# Designing a minibinder for Cmr5

The target is the CRISPR type III-B/RAMP module-associated protein Cmr5 from Treponema.

Target sequence: MAIQTKQQKRAEFALKSLDKYKDSGVPSTYATFIVGMPNMILSNGLGQSLAFLKAKSSKKEREFVFGILKSYLQKEFSSSFANVKDDFDFLSRINSISQSEYIKMQEEVLRMLEWLKRYARAFEGAKDSEQ

Starting binder: MSAKEQLRAAFREYKAALKKSKSKKESRAVFEKYFQKLLAILAEAHEEAGGKDTPEMVKTVKLFVKLYIRMLRLLEKQMAAQ

Co-folded model of the target and the binder:
């Protein structure tokens, strides 16, 4: 049982989030979208960014990133999301937490995204059109 | 020893230990041990780079991902043989 630093935990979560692409590589559209996510969050805030991703989840890369961020937040801030019933409830809770907790959540997401974007570029496979 | 050299050395140790494993449970334990070792090497390299995406850090991340994929594939083969 190894004790992990926070940085190791972030790096591990980000890597495992891309496991489904271990054979095919991360589609370039997904990699490009992931790279832009930190700026979206810095510009619009965590809550608004998650709502936008959910609202546009008919697009696969947005659905994918929403799922990663939701899972990460539920893992790292589990008490804040106890008994969450659905995605609407999840988003509502982010808008109702204290400012200090919100800032911690946003910083933690940004720290994990640093790893996710590095891995997305490193996992980037052949172009999707080259099936 | 550079981060890339450390990653390659840990991967060689993984391969040797994995071949000696005699059950699916033991093979998974070997994988987890060496995955954590590779992860710690990468995290240290990140701190040494000051969190920056230097050319060397980019190459180190690419090697790490390549080795991770190979570790997964070797684990699958070993477990299937048991």
């Amino acid at each position: 049982m190894a004790i992990q630093t926070k940085q190791q935990k972030r790096a591990e979560f980000a890597l495992k989030s891309l496991d489904k692409y271990k054979d095919s590589g991360v589609p370039s559209t997904y990699a490009t979208f992931i790279v832009g996510m930190p700026n979206m969050i810095l510009s619009n805030g965590l809550g608004q960014s998650l709502a936008f991703l959910k609202a546009k989840s008919s697009k696969k890369e947005r659905e994918f990133v929403f799922g990663i961020l939701k899972s990460y937040l539920q893992k790292e801030f589990s008490s804040s999301f106890a008994n969450v019933k659905d995605d609407f409830d999840f988003l509502s809770r982010i808008n109702s937490i204290s400012q200090s907790e919100y800032i911690k959540m946003q910083e933690e997401v940004l720290r994990m995204l640093e790893w996710l974007k590095r891995y997305a570029r490193a996992f980037e496979g052949a172009k999707d059109s080259e099936q | 020893m550079s981060a890339k050299e450390q990653l390659r050395a840990a991967f060689r140790e993984y391969k040797a230990a994995l071949k000696k494993s005699k059950s699916k449970k033991e093979s998974r334990a070997v994988f987890e041990k060496y995955f954590q070792k590779l992860l710690a090497i990468l995290a240290e390299a990140h701190e040494e780079a000051g969190g920056k995406d230097t050319p060397e850090m980019v190459k180190t991340v690419k090697l790490f991902v390549k080795l991770y994929i190979r570790m997964l594939r070797l684990l699958e083969k070993q477990m299937a043989a048991q």

All structures and binding outcomes here are computed predictions, and none has been measured.

## Round 1: Q36N and L42V

Problem: On binder helix 2, Gln36 hydrogen-bonds to target Gln4, and Leu42 packs against target Trp115 and Tyr119. Is the Q36N/L42V variant worth pursuing for binding?

Solution: No, it is predicted to bind far worse. Asn36 loses the hydrogen bond and Val42 loses Tyr119, although binder His46 gains target Arg118. Both replacements probably lack reach.

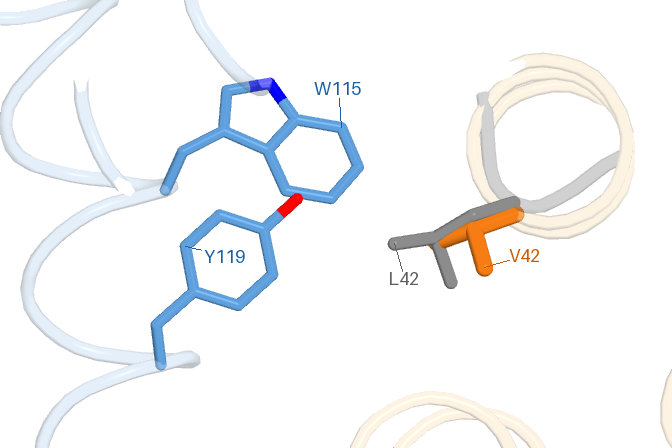
L42V beside target Trp115 and Tyr119, with the old side chain gray, the new one orange and target residues blue. Throughout, dashed lines are the polar contacts of just the one model drawn; a bond that most other predictions lack is treated as absent in the text.

## Round 2: A45S

Problem: Ala45, on helix 2, has no steady target contact. Could A45S cost the binder some of its grip?

Solution: No, the predicted grip stays about the same. Serine's added hydroxyl finds no lasting partner on the target, and the starting design remains the template.

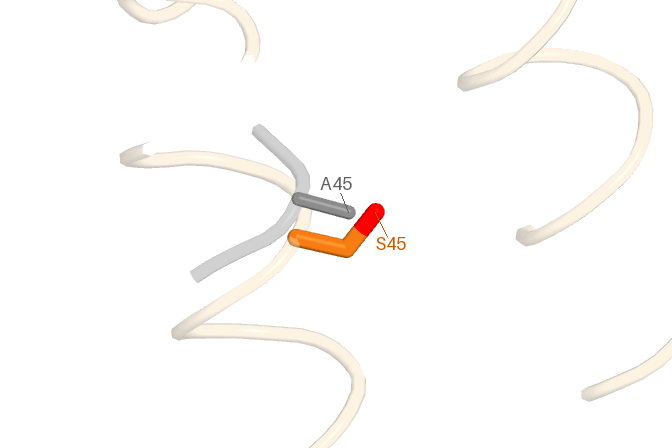
A45S, with no target residue close enough to draw.

## Round 3: F35N and L39F

Problem: On binder helix 2, Phe35 rests on target Glu12, Leu15 and Lys16, and Leu39 on target Gln8, Ala11 and Glu12. Identify the impact of F35N with L39F on binding strength.

Solution: Predicted strength falls sharply, and the binder cannot be placed reliably. Asparagine may give up nonpolar packing, while phenylalanine may crowd its neighbors.

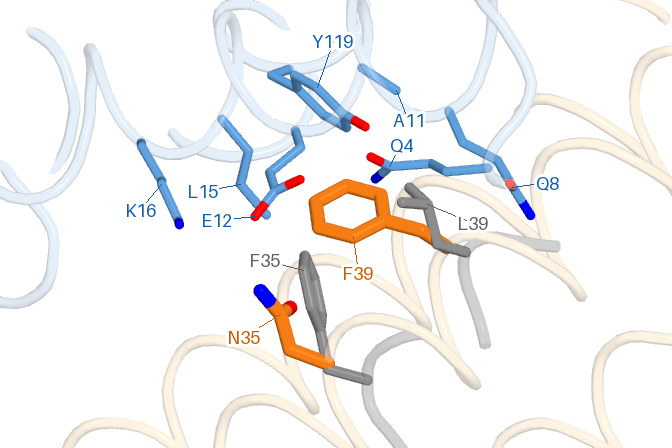
F35N and L39F near target Gln8, Ala11, Glu12, Leu15 and Lys16.

## Round 4: H46Q and M57Q

Problem: Binder His46, on helix 2, packs against target Trp115, which Met57 on helix 3 only grazes. Do H46Q and M57Q damage the interface?

Solution: No, predicted binding benefits, and this becomes the template. Gln46 contacts both Trp115 and target Arg118, while Gln57 has no steady partner. Binder Gln36 adds a hydrogen bond to target Glu12, and binder Ile69 reaches target Lys22. Flexible, neutral glutamine may suit position 46, but neither mutation is tested alone.

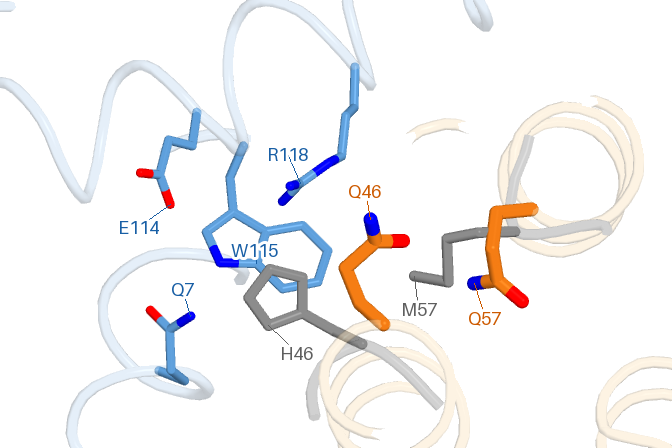
H46Q and M57Q near target Trp115 and Arg118.

## Round 5: D53Y and F64R

Problem: Binder loop residue Asp53 forms a salt bridge with target Arg118, and Phe64 on helix 3 packs against target Leu15 and Tyr119. Would D53Y/F64R be a stronger or a weaker candidate?

Solution: Much weaker, the prediction suggests, with no dependable binding arrangement. Tyrosine cannot supply the negative charge, and arginine brings charge to a nonpolar contact. Either could be responsible.

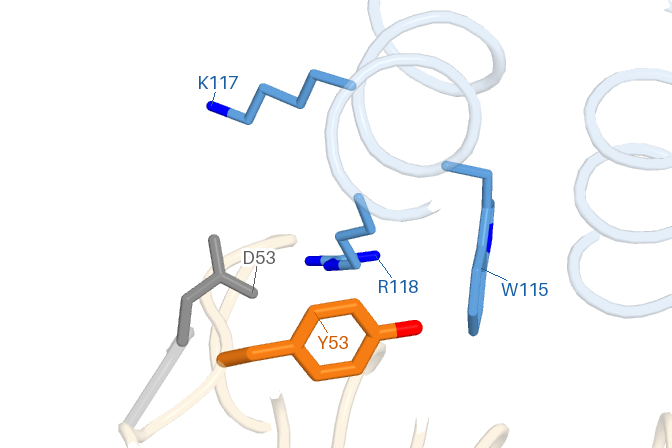
D53Y overlaid on the earlier pose, near target Trp115, Lys117 and Arg118.

## Round 6: V61K and Y68N

Problem: On binder helix 3, Val61 contacts target Arg118 and Tyr119. Tyr68 lies against target Leu15 and Asp19, hydrogen-bonding to the latter. Weaker or stronger: the binder with V61K and Y68N?

Solution: Far weaker in the model, and its position is uncertain. Lysine may repel Arg118, while asparagine is probably too short to replace tyrosine's ring and hydroxyl.

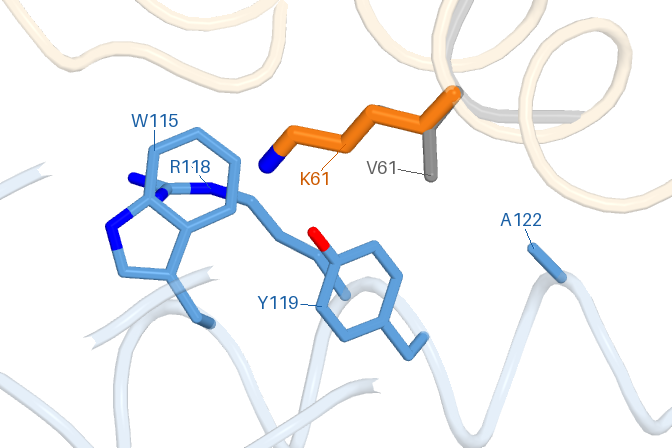
V61K overlaid on the earlier pose, near target Arg118, Tyr119 and Ala122.

## Round 7: I69Q and R73K

Problem: Further along binder helix 3, Ile69 packs against target Lys22 and Phe123, and Arg73 forms a salt bridge with target Asp23. Is I69Q/R73K worth pursuing?

Solution: No, it is predicted to bind far worse, without a trustworthy pose. Glutamine may suit Phe123 poorly, and lysine keeps arginine's charge but not its hydrogen-bonding geometry.

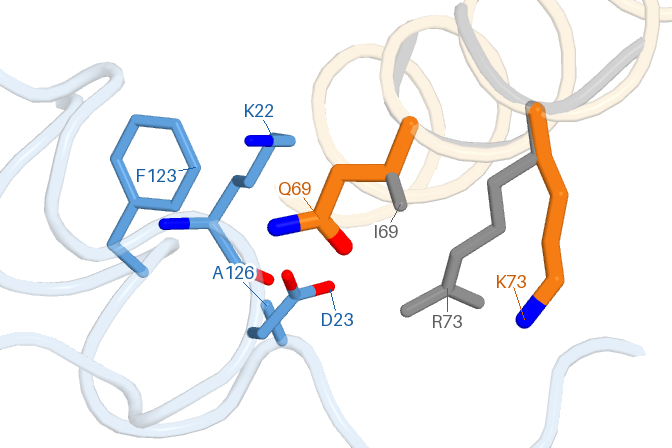
I69Q and R73K overlaid on the earlier pose, near target Lys22, Asp23 and Phe123.

## Round 8: Q46K

Problem: The template's Gln46 lies against target Trp115 and Arg118. Could Q46K cost the binder some grip?

Solution: Yes, the predicted grip loosens greatly, and no clear pose emerges. A positive charge beside Arg118 is the likely problem, since glutamine and the original histidine both fit here.

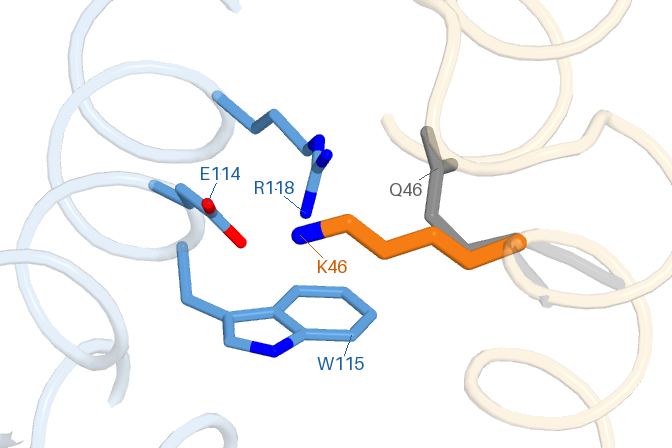
Q46K overlaid on the earlier pose, near target Glu114, Trp115 and Arg118.

## Round 9: E32W and V61F

Problem: Binder Glu32, on helix 2, sits near the like-charged target Glu12, while Val61 contacts target Arg118 and Tyr119. Identify the impact of E32W with V61F.

Solution: Computed binding strength drops steeply, leaving the placement unresolved. One or both bulky rings may not fit, outweighing any relief of charge repulsion.

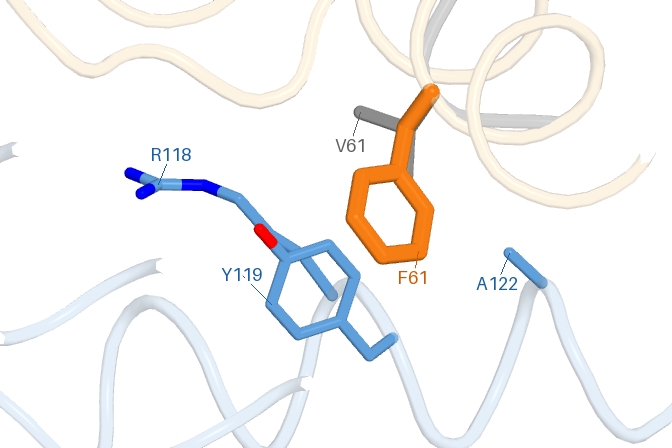
V61F overlaid on the earlier pose, near target Arg118, Tyr119 and Ala122.

## Round 10: A40L

Problem: Binder Ala40, on helix 2, just brushes target Gln8. Does A40L damage the interface?

Solution: No, predicted binding holds about level. Leucine packs against Gln8, but covering this polar side chain apparently adds little, and the mutation is not kept.

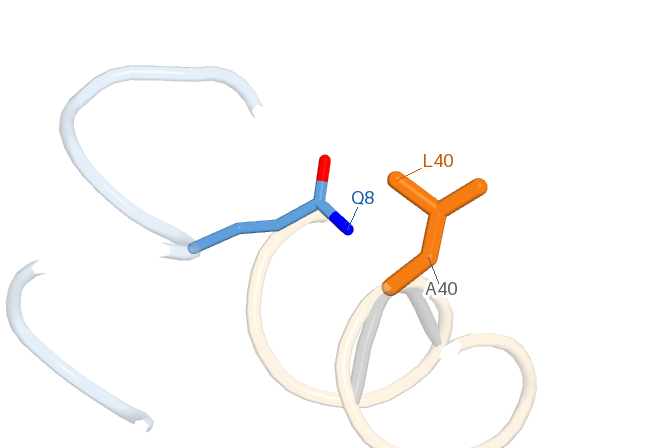
A40L beside target Gln8.

## Round 11: L39M

Problem: Binder Leu39 packs against target Gln8, Ala11 and Glu12. Would L39M be a stronger or a weaker candidate?

Solution: Much weaker, by prediction. Methionine loses Gln8, binder Phe35 loses target Lys16, and binder Gln36 loses its hydrogen bond to Glu12. Leucine's particular shape seems to seat this stretch of helix, so hydrophobicity alone is not enough.

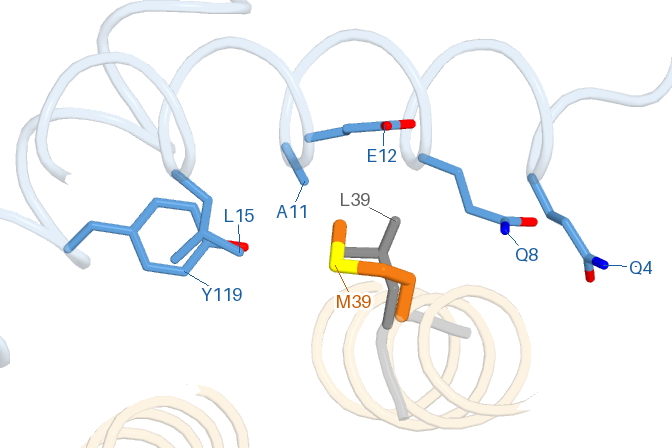
L39M near target Gln8, Ala11 and Glu12.

## Round 12: F35L and Y68Q

Problem: Binder Phe35 and Tyr68 both touch target Leu15, and Tyr68 also hydrogen-bonds to target Asp19. Weaker or stronger: the binder with F35L and Y68Q?

Solution: Far weaker as modelled, with no reliable docking position. Removing both rings probably leaves Leu15 poorly covered, though their separate contributions are unknown.

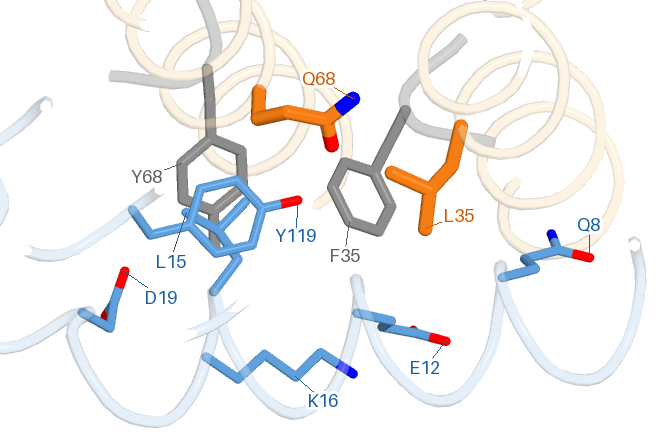
F35L and Y68Q near target Glu12, Leu15, Lys16 and Asp19.

## Round 13: R8Q and R70N

Problem: Binder Arg8, on helix 1, grazes target Gln131, and Arg70 on helix 3 has no steady target partner. Is R8Q/R70N worth pursuing?

Solution: Not for binding, which is predicted to be essentially unchanged. Neither replacement engages the target, suggesting these charges are peripheral. The template stays.

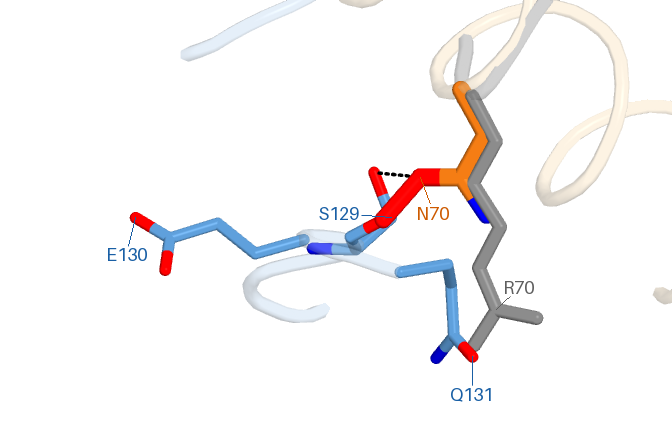
R70N near target Ser129, Glu130 and Gln131.

## Round 14: V61Q

Problem: Binder Val61 sits against target Arg118 and Tyr119. Could V61Q cost the binder some grip?

Solution: Yes, the predicted grip loosens. Glutamine keeps Arg118 but loses Tyr119, while binder Ala43 gains target Trp115. Together with the lysine and phenylalanine variants, this suggests a site suited to a compact, nonpolar side chain.

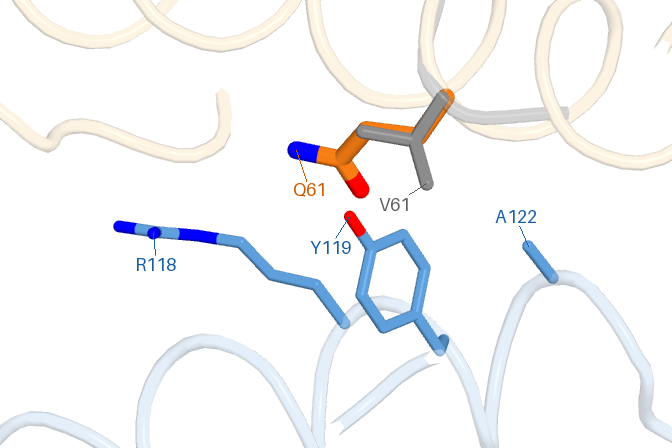
V61Q near target Arg118, Tyr119 and Ala122.

## Round 15: E32F

Problem: Binder Glu32 lies close to target Glu12, another negative charge. Identify the impact of E32F.

Solution: Predicted binding strength decreases greatly. Phenylalanine hardly meets Glu12, and three binder contacts disappear: Phe35 with target Lys16, Gln36 with target Gln4, and Val61 with target Tyr119. As may be true of tryptophan, the ring seems to unsettle the interface, though the contacts do not show how.

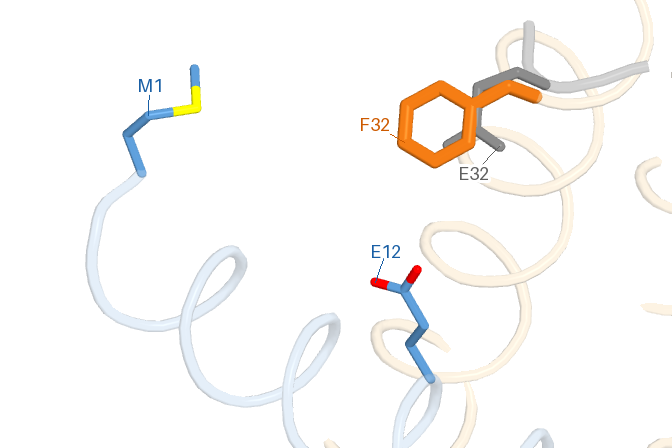
E32F near target Met1 and Glu12.

## Round 16: A43K and L63Y

Problem: Binder Ala43, on helix 2, lightly touches target Gln8 and Trp115, while Leu63 on helix 3 makes no lasting target contact. Do A43K and L63Y damage the interface?

Solution: Yes, predicted binding suffers badly, and the pose becomes uncertain. A long, charged lysine may not fit beside Trp115, but the tyrosine could also contribute.

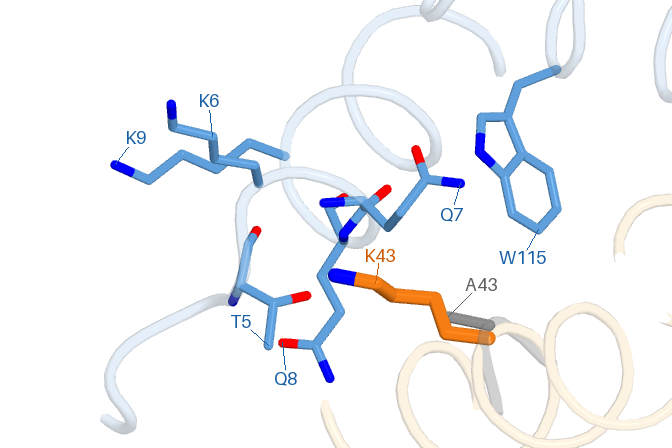
A43K overlaid on the earlier pose, near target Gln7, Gln8 and Trp115.

## Round 17: A43V

Problem: Binder Ala43 only skims target Gln8 and Trp115. Would A43V be a stronger or a weaker candidate?

Solution: Stronger, the prediction suggests, and it becomes the template. Valine packs against target Gln7, Gln8 and Trp115, probably filling a small gap with its two extra carbons. Binder Glu76 regains a salt bridge with target Lys22 seen in the starting design, although binder Val61 loses target Tyr119.

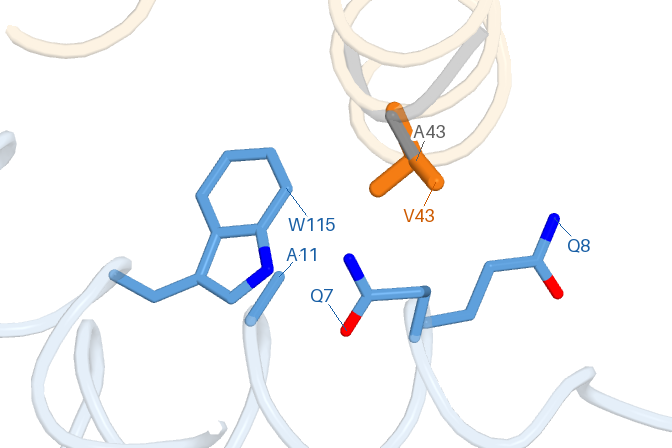
A43V beside target Gln7, Gln8, Ala11 and Trp115.

## Round 18: V61N and F64W

Problem: Binder Val61 now packs against target Arg118, and Phe64 against target Leu15 and Tyr119. Weaker or stronger: the binder with V61N and F64W?

Solution: Far weaker in the prediction. Trp64 keeps both partners, but Asn61 only brushes target Arg118 and Ala122, and binder Glu76 loses its salt bridge. Polarity at position 61 is a plausible cause, as in round 14, though tryptophan's bulk may also matter.

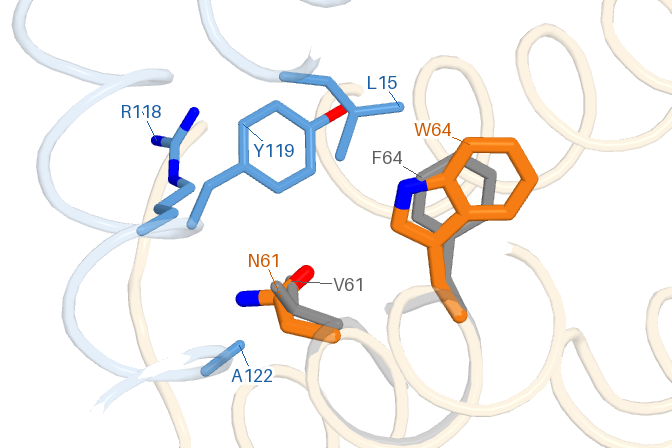
V61N and F64W near target Leu15, Arg118, Tyr119 and Ala122.

## Round 19: L63A

Problem: Binder Leu63 has no steady contact with the target. Is L63A worth pursuing?

Solution: Not for binding, which is computed to be about the same. Alanine likewise stays clear of the target, so the template is unchanged.

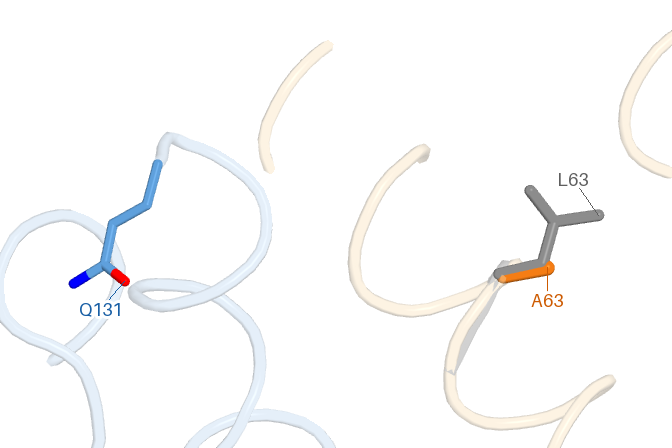
L63A with target Gln131.

## What the predictions favor

The best design carries A43V, H46Q and M57Q. It is predicted to bind far better than the start, with a confidently modelled interface.

Final binder: MSAKEQLRAAFREYKAALKKSKSKKESRAVFEKYFQKLLAILVEAQEEAGGKDTPEQVKTVKLFVKLYIRMLRLLEKQMAAQ

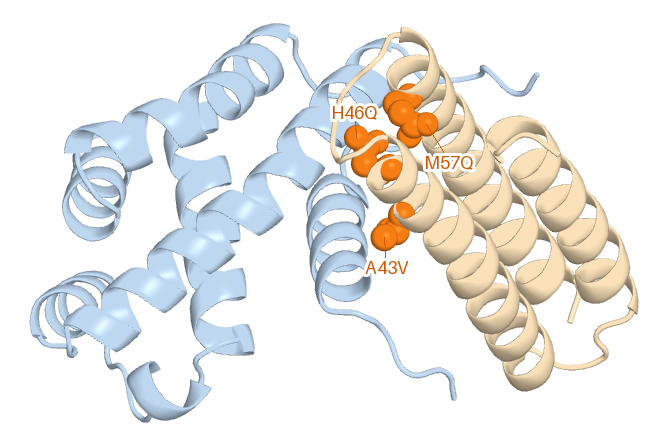
The final complex, with the target pale blue, the binder pale orange and the changed side chains as orange spheres.

The predictions favor closely fitted nonpolar side chains on binder helices 2 and 3. Aromatic Phe35, Phe64 and Tyr68 surround target Leu15, and Leu39 sits against target Ala11. Leu42 and Val43 meet target Trp115, while Val65 and Ile69 cover target Phe123. Positions 43 and 61 suit compact valine, and position 39 prefers leucine even to methionine.

Polar contacts complete the modelled interface. Target Arg118 meets the binder's neutral Gln46, acidic Asp53 and Gly51 backbone. Binder Gln36 hydrogen-bonds to target Gln4 and Glu12, and Tyr68 to target Asp19. Binder Arg73 and Glu76 pair with target Asp23 and Lys22, respectively. Many of these positions change only in paired mutations, or not at all, so their individual importance is uncertain.

The predictions argue against positive charge near target Arg118, polar replacements at binder position 61, large rings at position 32 and trimming the aromatic cluster around target Leu15. The mutations A40L, A45S, L63A and R8Q/R70N are tolerated but offer no predicted gain.